# Reading an antibody interface with BlpT, mutation by mutation

The target is BlpT, a bacterial protein. The sequence used here comes from a fusion and may represent a single domain.

Target: MTDTDPIKRAHTLITDLNKAYQACKQASADDVRFQEQLNSILGFLAKAETVDNRFLIELEKFYQISSLLMGLSALDPDAPTRAAWRAYDRFHFDQVKTKLILNENQRAN

The site is mostly helical, with a hydrophobic stretch bordered by charged side chains and a loop. The binder is an antibody Fv, made of heavy (VH) and light (VL) variable domains.

Starting design: VH: EVQLVQSGAEVKKPGSSVKVSCKASGGALRSYLTSWVRQAPGQGLEWMGGIFLVLDETNYAQKFQGRVTITADESTSTAYMELSSLRSEDTAVYYCARVGVSEYNKFIVSWGQGTLVTVSS VL: NFMLTQPHSVSESPGKTVTISCTRSSGNIGRYSVYWYQQRPGSAPTTVIYRNDERPSGVPDRFSGSIDSSSNSASLTISGLKTEDEADYYCQSSESVLTAQVFGGGTKLTVL

Computed backbone of the complex, before any changes:
């Protein structure tokens, strides 16, 4: 039931992304920033115990920064890295963004 | 499909300040940053600064450091640029631009309509 | 700490192809995304190319972008020129998407 534990699932997906990225990482300022984001979120996930508002916000921050770097910069990720990013992106929409939207709607009502 | 609507034109005196707003509406962006760009009459585009609100990070062009303040209010989807100690050479059209990622992983750059600021005595 | 240099103007006949260059003064242009904007007179800019060679939805495929590492330059190529392509064109790049941005000086395209 590993796919029903969002903390473990996120950790696995981002670990896979980080591993794939090491094979194509370069020395640009965007590469440095992306590596910092990977290190930071993996450190957070290693200590996370509950799927709470903090968990959702930290993953959303990671996603917002990383999606800009993956999408708008010249990181030049290879095919394995792009595939790992797409897998995380799908998880993020289903398990993080959707829950953030539901929480905001409940507060508004 | 994101639309950026800026505040109206302003006429200002030298030494005063101006604050231009930029409100987003329409489609949602999953991730974005907001930039401010100006264009003096007959001149090219000049980057002034930008804000990535999620990280509480702002960056300013060296030329404007100390005179420009960029802020945002995520509850109203509005960004602001304030330029102080205005001079006649600050007469320009001021644009906001939003660079972001849509919910379908499309990369979008949207521009506001521009705000003319005229500085004259 | 870098500049982007564009020709001041270019011109070409309808139906032909034009290329607008954008030369980076320092740093490897291939390591930083290049964007291209079109600005018609009296209008706000619009994006025609992002990430060196990708087109936003609605931009015709006769617009293309490329990078030439040997000359440290980017190019915007417009084929099948139309009179509506007459505009100013700006390139933009940076050292990171999250930091200071630099615009080229702009190129006036005239379609004769």
């Amino acid at each position: 039931m590993t796919d029903t534990d969002p903390i473990k699932r996120a950790h696995t997906l981002i670990t896979d992304l980080n591993k794939a990225y090491q094979a194509c990482k370069q020395a640009s300022a965007d590469d440095v920033r992306f590596q910092e984001q990977l290190n930071s979120i993996l450190g957070f996930l290693a200590k996370a115990e509950t799927v709470d508002n903090r968990f959702l916000i930290e993953l959303e921050k990671f996603y917002q920064i990383s999606s800009l770097l993956m999408g708008l910069s010249a990181l030049d990720p290879d095919a394995p890295t792009r595939a790992a990013w797409r897998a995380y992106d799908r998880f993020h929409f289903d398990q993080v963004k959707t829950k953030l939207i539901l929480n905001e709607n409940q507060r508004a009502n | 499909e994101v639309q950026l609507v800026q505040s109206g034109a302003e006429v200002k005196k030298p030494g005063s300040s101006v604050k231009v707003s930029c409100k987003a509406s329409g489609g949602a962006l999953r991730s974005y940053l907001t930039s401010w760009v100006r264009q003096a009459p007959g001149q090219g585009l000049e980057w002034m600064g930008g804000i990535f609100l999620v990280l509480d990070e702002t960056n300013y062009a060296q030329k404007f450091q100390g005179r420009v303040t960029i802020t945002a209010d995520e509850s109203t989807s509005t960004a602001y640029m304030e330029l102080s100690s205005l001079r006649s050479e600050d007469t320009a059209v001021y644009y906001c631009a939003r660079v972001g990622v849509s919910e379908y992983n499309k990369f979008i750059v949207s521009w506001g309509q521009g705000t003319l600021v005229t500085v004259s005595s | 700490n870098f500049m982007l240099t564009q020709p001041h103007s270019v011109s070409e006949s309808p139906g032909k192809t034009v290329t607008i260059s954008c030369t980076r003064s320092s740093g490897n242009i291939g390591r930083y995304s290049v964007y291209w904007y079109q600005q018609r007179p009296g209008s706000a800019p619009t994006t025609v190319i992002y990430r060196n060679d990708e087109r936003p939805s609605g931009v015709p495929d006769r617009f293309s972008g490329s990078i030439d590492s040997s000359s440290n330059s980017a190019s915007l190529t417009i084929s099948g020129l139309k009179t509506e392509d007459e505009a100013d064109y700006y390139c933009q790049s940076s050292e990171s998407v999250l930091t200071a941005q630099v615009f080229g000086g702009g190129t006036k395209l005239t379609v004769l």

Every effect on binding described here is a computed judgment of a predicted structure, and neither structures nor outcomes are measured.

Numbering runs sequentially along each chain. Binder residues carry a VH or VL label, and all others belong to the target. At the start, VH F52 lies against target Q64, I65 and L68, several binder loops gather around target L72, and VH E57 forms a salt bridge with target R33. Each trial is compared with the baseline, the best design so far.

## Trial 1: VH R30G and VH V54A

What happens when side chains shrink in both CDR-H1 and CDR-H2?

Prediction: Binding is expected to stay about the same, and the starting design remains the baseline.

VH R30 gives up a hydrogen bond to target Y63 and a salt bridge with D89, leaving a glycine that just grazes Q64. VH A54 meets target I65 instead of K61 and Q64. New contacts, VH E103 with target F93 and VH F107 with target L68, may offset the losses.

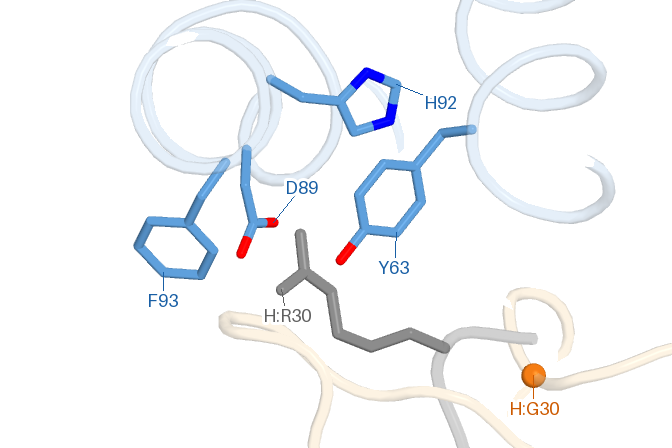
VH R30G near target Y63, D89 and F93, with the old side chain gray, the new residue orange and the target blue. In every panel, a dashed line is a polar contact in that particular model; the discussion ignores those that don't recur across predictions.

## Trial 2: VH N105D

How does a negative charge fare at this CDR-H3 position?

Prediction: Computed binding hardly changes, so the baseline stands.

The asparagine only brushes target Y63 and D89. Aspartate puts a like charge near D89, which is normally unfavorable, but so loose a contact may matter little.

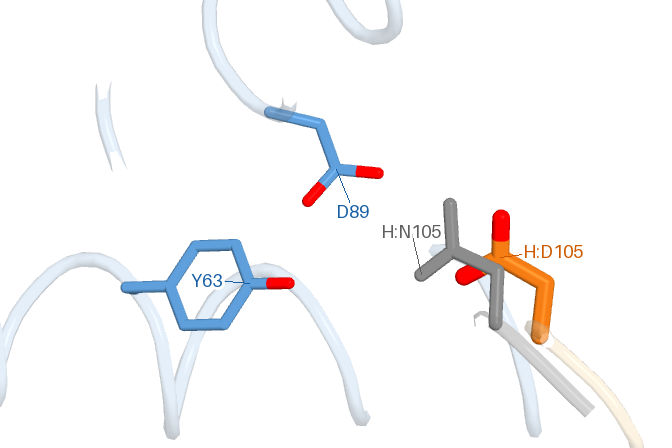
VH N105D beside target Y63 and D89.

## Trial 3: VH N105W

What about tryptophan at the same position?

Prediction: This variant is predicted to bind better and becomes the baseline.

Where asparagine made little contact, tryptophan rests against target S67, M70, W85 and R86 and hydrogen-bonds to the backbone of S67. Its own backbone bonds to target Y63 and D89. The indole probably suits this patch by combining a broad nonpolar face with a hydrogen-bond donor. The pose also shifts, bringing VH V101 to target Y63, VH E103 to F93 and VH F107 to L68.

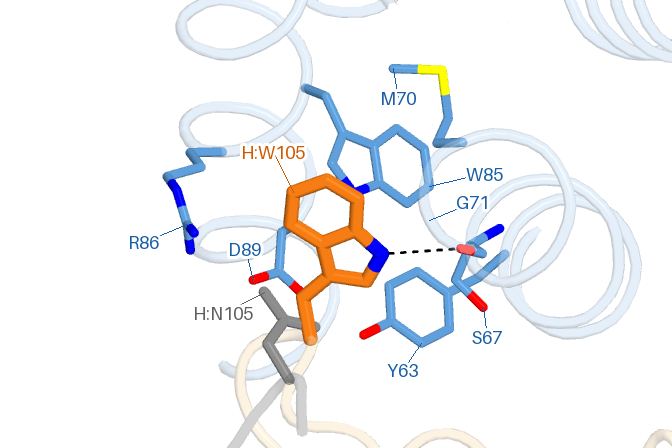
VH N105W among target Y63, S67, M70, W85, R86 and D89.

## Trial 4: VH V54L and VL V97L

What follows when valines in CDR-H2 and CDR-L3 both become leucine?

Prediction: The design is expected to be a much stronger binder, and both mutations join the baseline.

VH L54 reaches target K61 and Q64 as well as I65, which valine already touches. VL L97 keeps its backbone hydrogen bond to target D30 and its contact with L72, while trading S73 for L68 and L69. The longer side chains plausibly cover the hydrophobic stretch more fully, though neither can be credited alone.

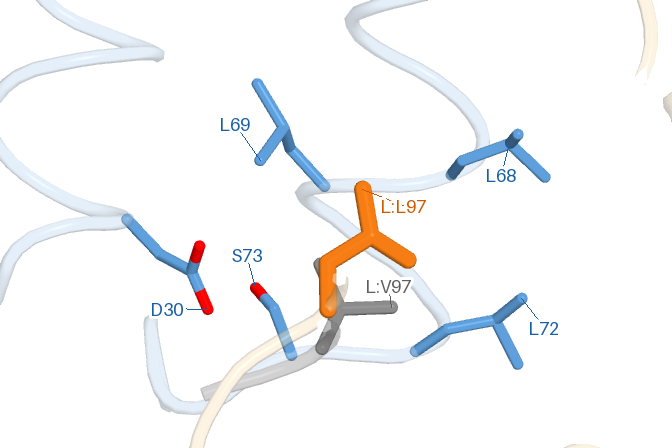
VL V97L with target D30, L68, L69, L72 and S73.

## Trial 5: VH L55Y

How does tyrosine compare with leucine at the neighboring CDR-H2 position?

Prediction: Modelled binding is far weaker, and the baseline keeps leucine.

Tyrosine retains the contact with target I65 and adds R33. Meanwhile, VH V101 leaves target Q64 and VH F107 leaves S67. The bulky ring may unsettle how CDR-H3 sits, although the local contacts do not explain so large a drop.

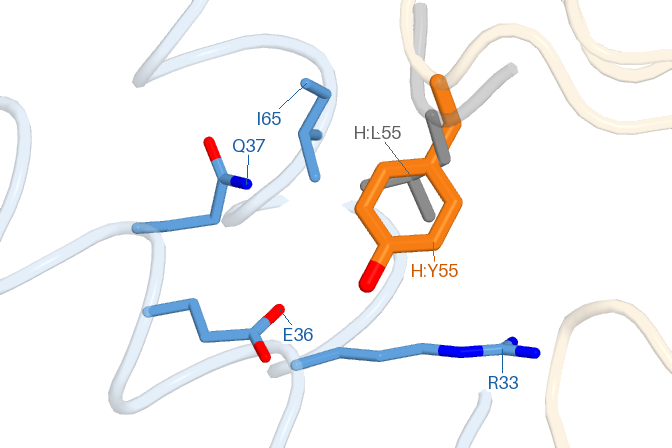
VH L55Y near target R33, E36, Q37 and I65.

## Trial 6: VH V101P and VL L97V

What does a proline in CDR-H3 do alongside a return to valine in CDR-L3?

Prediction: The pair is predicted to bind worse and is not carried forward.

VH V101 touches target Y63, Q64 and S67 and makes a backbone hydrogen bond to Q64. Proline, which has no backbone NH, keeps only S67. VL V97 loses target L69 and picks up S73. Either mutation could account for the decline.

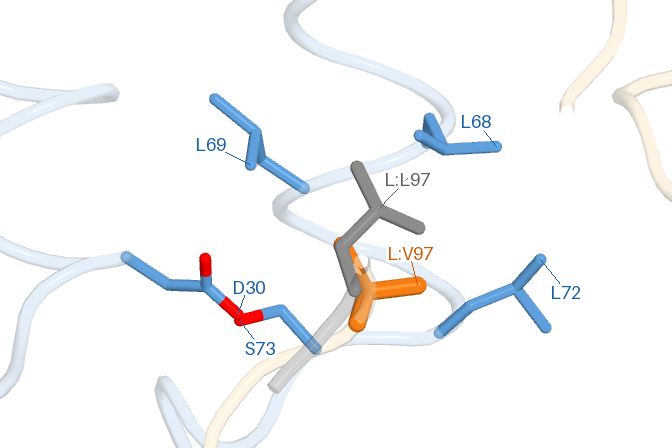
VL L97V with target D30, L68, L69, L72 and S73.

## Trial 7: VH S102Y and VH Y104V

What if CDR-H3 carries its tyrosine two positions earlier?

Prediction: A much weaker binder is expected, so the baseline holds.

VH S102 makes a backbone hydrogen bond to target Y63, whereas its replacement finds no consistent partner. VH Y104 lies against target F93, but valine sits by D89 instead. VH E103 also loses F93, suggesting that together these mutations pull the loop off that aromatic surface.

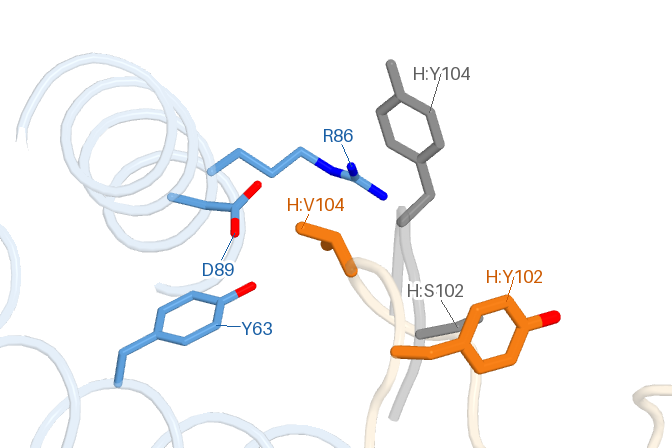
VH S102Y and VH Y104V near target Y63, R86 and D89, with the old binder laid onto the new pose.

## Trial 8: VL G30A

What does an added methyl group do in CDR-L1?

Prediction: The variant is predicted to bind about as well as the baseline, which keeps glycine.

Both residues merely skim target D76. The methyl probably has little to engage at this edge of the interface.

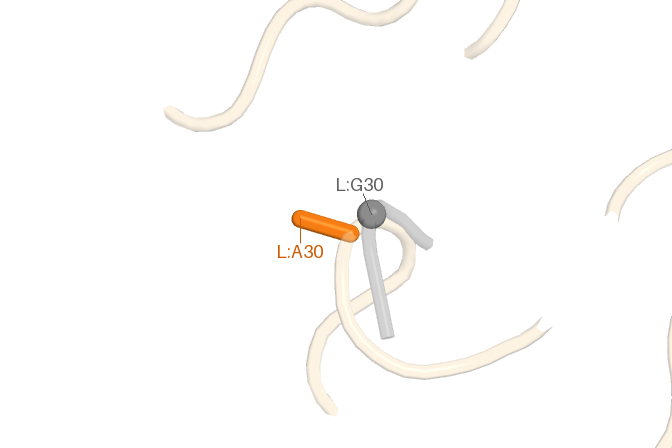
VL G30A, with no target residue close enough to be drawn.

## Trial 9: VH E57D

How does a shorter acid behave in CDR-H2?

Prediction: Expected binding is essentially level, and glutamate stays.

Aspartate preserves the salt bridge with target R33, so charge may count for more than reach here. VL S96 loses its hydrogen bonds to target D30 and R33 without an evident cost.

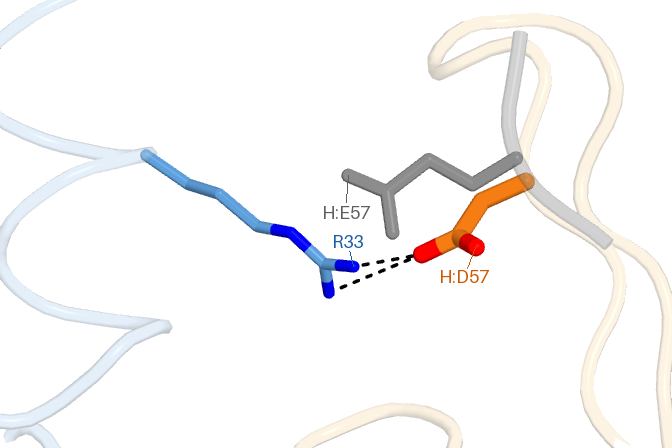
VH E57D beside target R33.

## Trial 10: VL R31W and VL R51Q

What comes of exchanging arginines in CDR-L1 and CDR-L2 for neutral residues?

Prediction: This design is predicted to bind far worse, and both arginines remain.

VL R31 hydrogen-bonds to target Q26 and the backbone of A74 while lying against D76. Tryptophan offers only glancing contact with S73 and A74. VL Q51 touches target L72 rather than G71 and removes a positive charge near R86. The lost polar contacts may outweigh that relief, but the mutations are not tested separately.

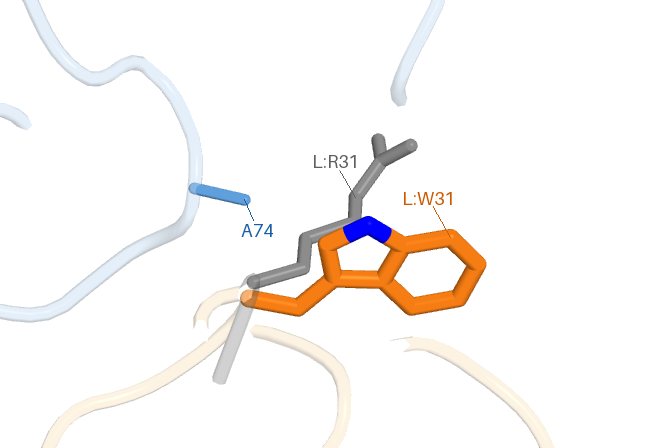
VL R31W near target A74, with the old binder laid onto the new pose.

## Trial 11: VH W105Y

How does tyrosine compare with tryptophan in CDR-H3?

Prediction: Computed binding is weaker, so tryptophan stays.

Tyrosine still meets target S67 and W85, and it hydrogen-bonds to the backbone of G71 instead of S67. It loses M70, R86 and the backbone bond to D89. A single ring seems too small to span the patch that the indole covers.

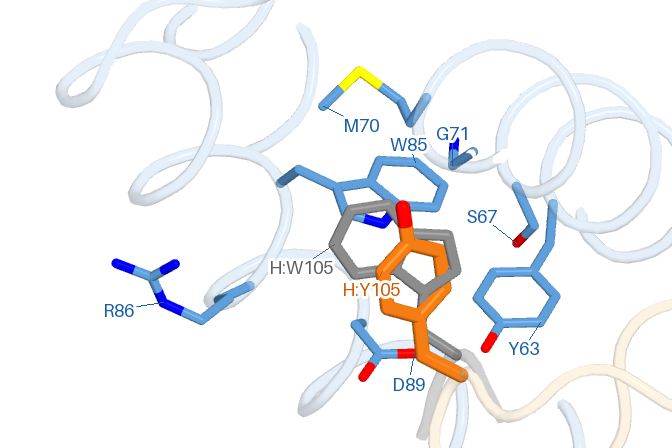
VH W105Y among target S67, M70, G71, W85, R86 and D89.

## Trial 12: VL L98N

What happens when a CDR-L3 leucine becomes polar?

Prediction: No clear change in binding is expected, and the baseline is retained.

In the baseline, this leucine only grazes target R33, and asparagine makes no lasting contact. There appears to be little here to lose.

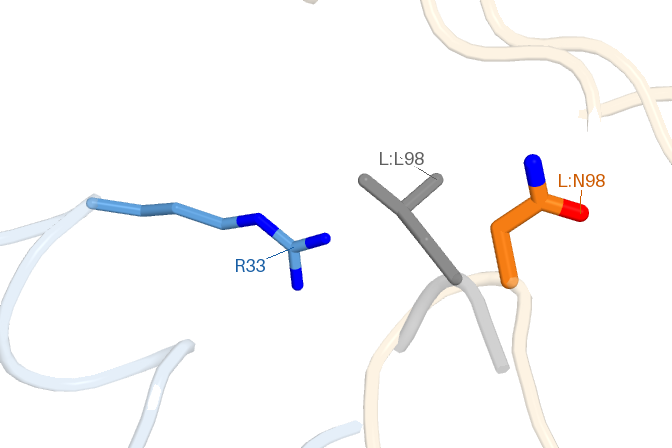
VL L98N beside target R33.

## Trial 13: VH F107V

What does valine do in place of the CDR-H3 phenylalanine?

Prediction: The result is expected to be a far weaker binder and is set aside.

Phenylalanine spans target S67, L68, G71 and L72, while valine reaches only L72. VH V101 also loses target Y63 and Q64, and VH W105 loses its backbone bond to Y63. The ring probably both covers the helix and braces the rest of the loop.

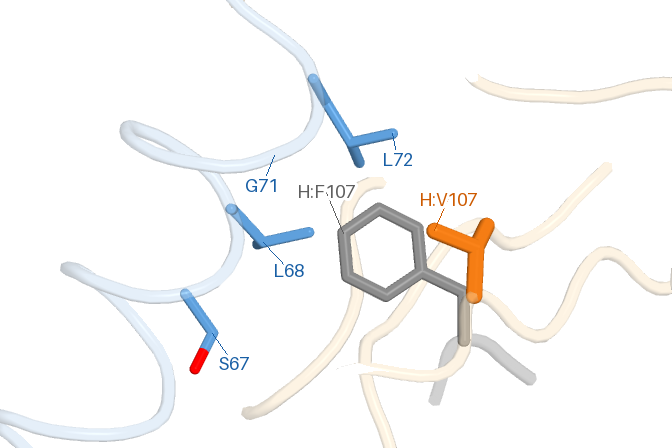
VH F107V with target S67, L68, G71 and L72.

## Trial 14: VH L54F

How does an aromatic ring compare with leucine at this CDR-H2 position?

Prediction: The variant is predicted to bind worse, and leucine stays.

Both side chains touch target K61, Q64 and I65, so the local contacts do not explain the difference. VH F107 loses target S67, hinting that the rigid ring alters the fit elsewhere.

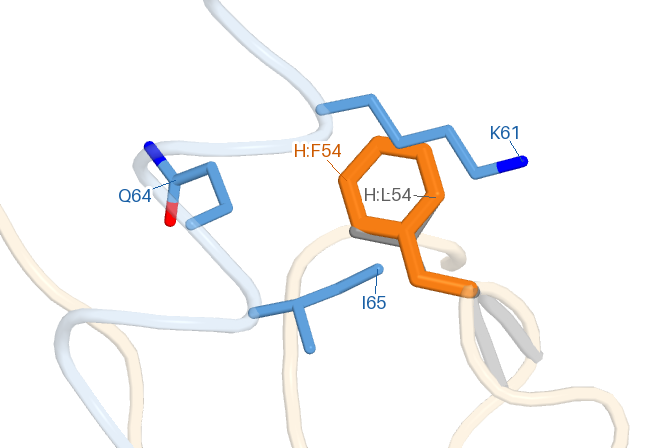
VH L54F beside target K61, Q64 and I65.

## Trial 15: VH Y104V and VH W105Y

What happens when these adjacent CDR-H3 residues change together?

Prediction: Modelled binding is much weaker, and neither mutation is kept.

Valine at VH 104 loses target F93 and finds no stable substitute. VH Y105 turns to F93, abandoning the tryptophan's patch around target S67, M70 and W85. The drop exceeds that for VH W105Y alone, suggesting that valine adds to the damage in this setting.

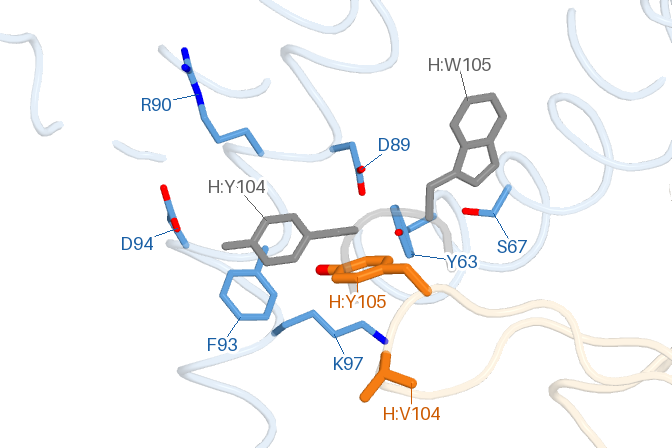
VH Y104V and VH W105Y near target Y63, S67, D89 and F93.

## Trial 16: VL S33R and VL Y35K

How does added positive charge in CDR-L1 play out?

Prediction: The design is expected to bind about equally well, leaving the baseline as it is.

VL R33 stays against target L72 but lacks serine's hydrogen bond to the backbone of G71. VL K35 loses tyrosine's contact with L72. New contacts, including VH V99 with target L68 and VL R51 with L72, may compensate.

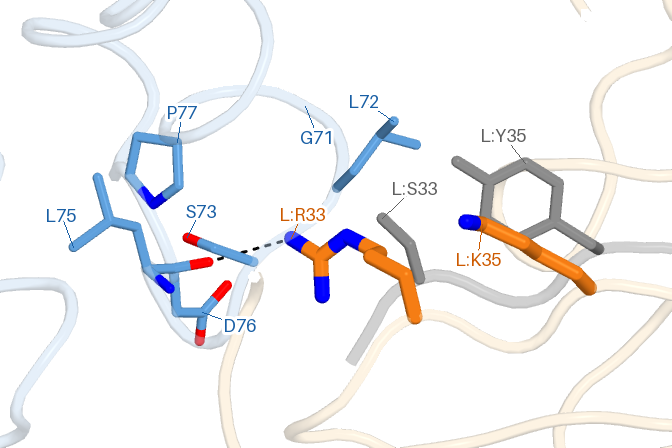
VL S33R and VL Y35K near target G71, L72, S73 and D76.

## Trial 17: VH Y104H

What does histidine do in place of this CDR-H3 tyrosine?

Prediction: Computed binding is stronger, and the variant becomes the baseline.

Both rings rest against target F93, and elsewhere VH F107 loses target G71, so the contacts do not explain the gain. One possibility is that the smaller ring keeps the aromatic contact while fitting more comfortably.

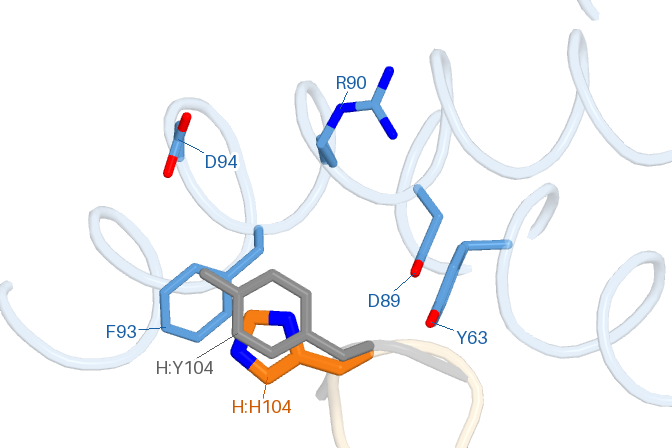
VH Y104H among target Y63, D89, R90, F93 and D94.

## The resulting design

The best design of the series carries VH V54L, VH Y104H, VH N105W and VL V97L. It is predicted to bind far better than the start, with a confidently modelled interface.

Final design: VH: EVQLVQSGAEVKKPGSSVKVSCKASGGALRSYLTSWVRQAPGQGLEWMGGIFLLLDETNYAQKFQGRVTITADESTSTAYMELSSLRSEDTAVYYCARVGVSEHWKFIVSWGQGTLVTVSS VL: NFMLTQPHSVSESPGKTVTISCTRSSGNIGRYSVYWYQQRPGSAPTTVIYRNDERPSGVPDRFSGSIDSSSNSASLTISGLKTEDEADYYCQSSESLLTAQVFGGGTKLTVL

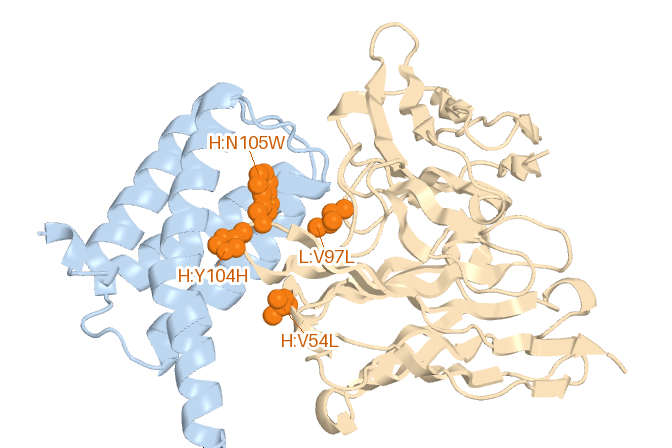
The whole final complex, with the target pale blue, the binder pale orange and side chains that differ from the start as orange spheres.

## What BlpT wants from a binder

The predictions favor a CDR-H3 built around rings: tryptophan at VH 105 against target S67, M70, W85 and R86, phenylalanine at VH 107 across L68 and L72, and histidine at VH 104 beside F93. Each choice has support from a single mutation.

They also favor leucines at VH 54 and VL 97, supported as a pair, covering target I65, L68, L69 and L72. Around these, the preferred design keeps leucine at VH 55, an acid at VH 57 facing target R33, and VL R31 bonded to target Q26 and A74. VL 30 and VL 98 tolerate the substitutions tried.

The predictions argue against tyrosine at VH 105, valine at VH 107, and the aromatic replacements tried at VH 54 and VH 55. Combinations containing VH V101P or VH Y104V, or replacing both VL R31 and VL R51, are also expected to weaken binding.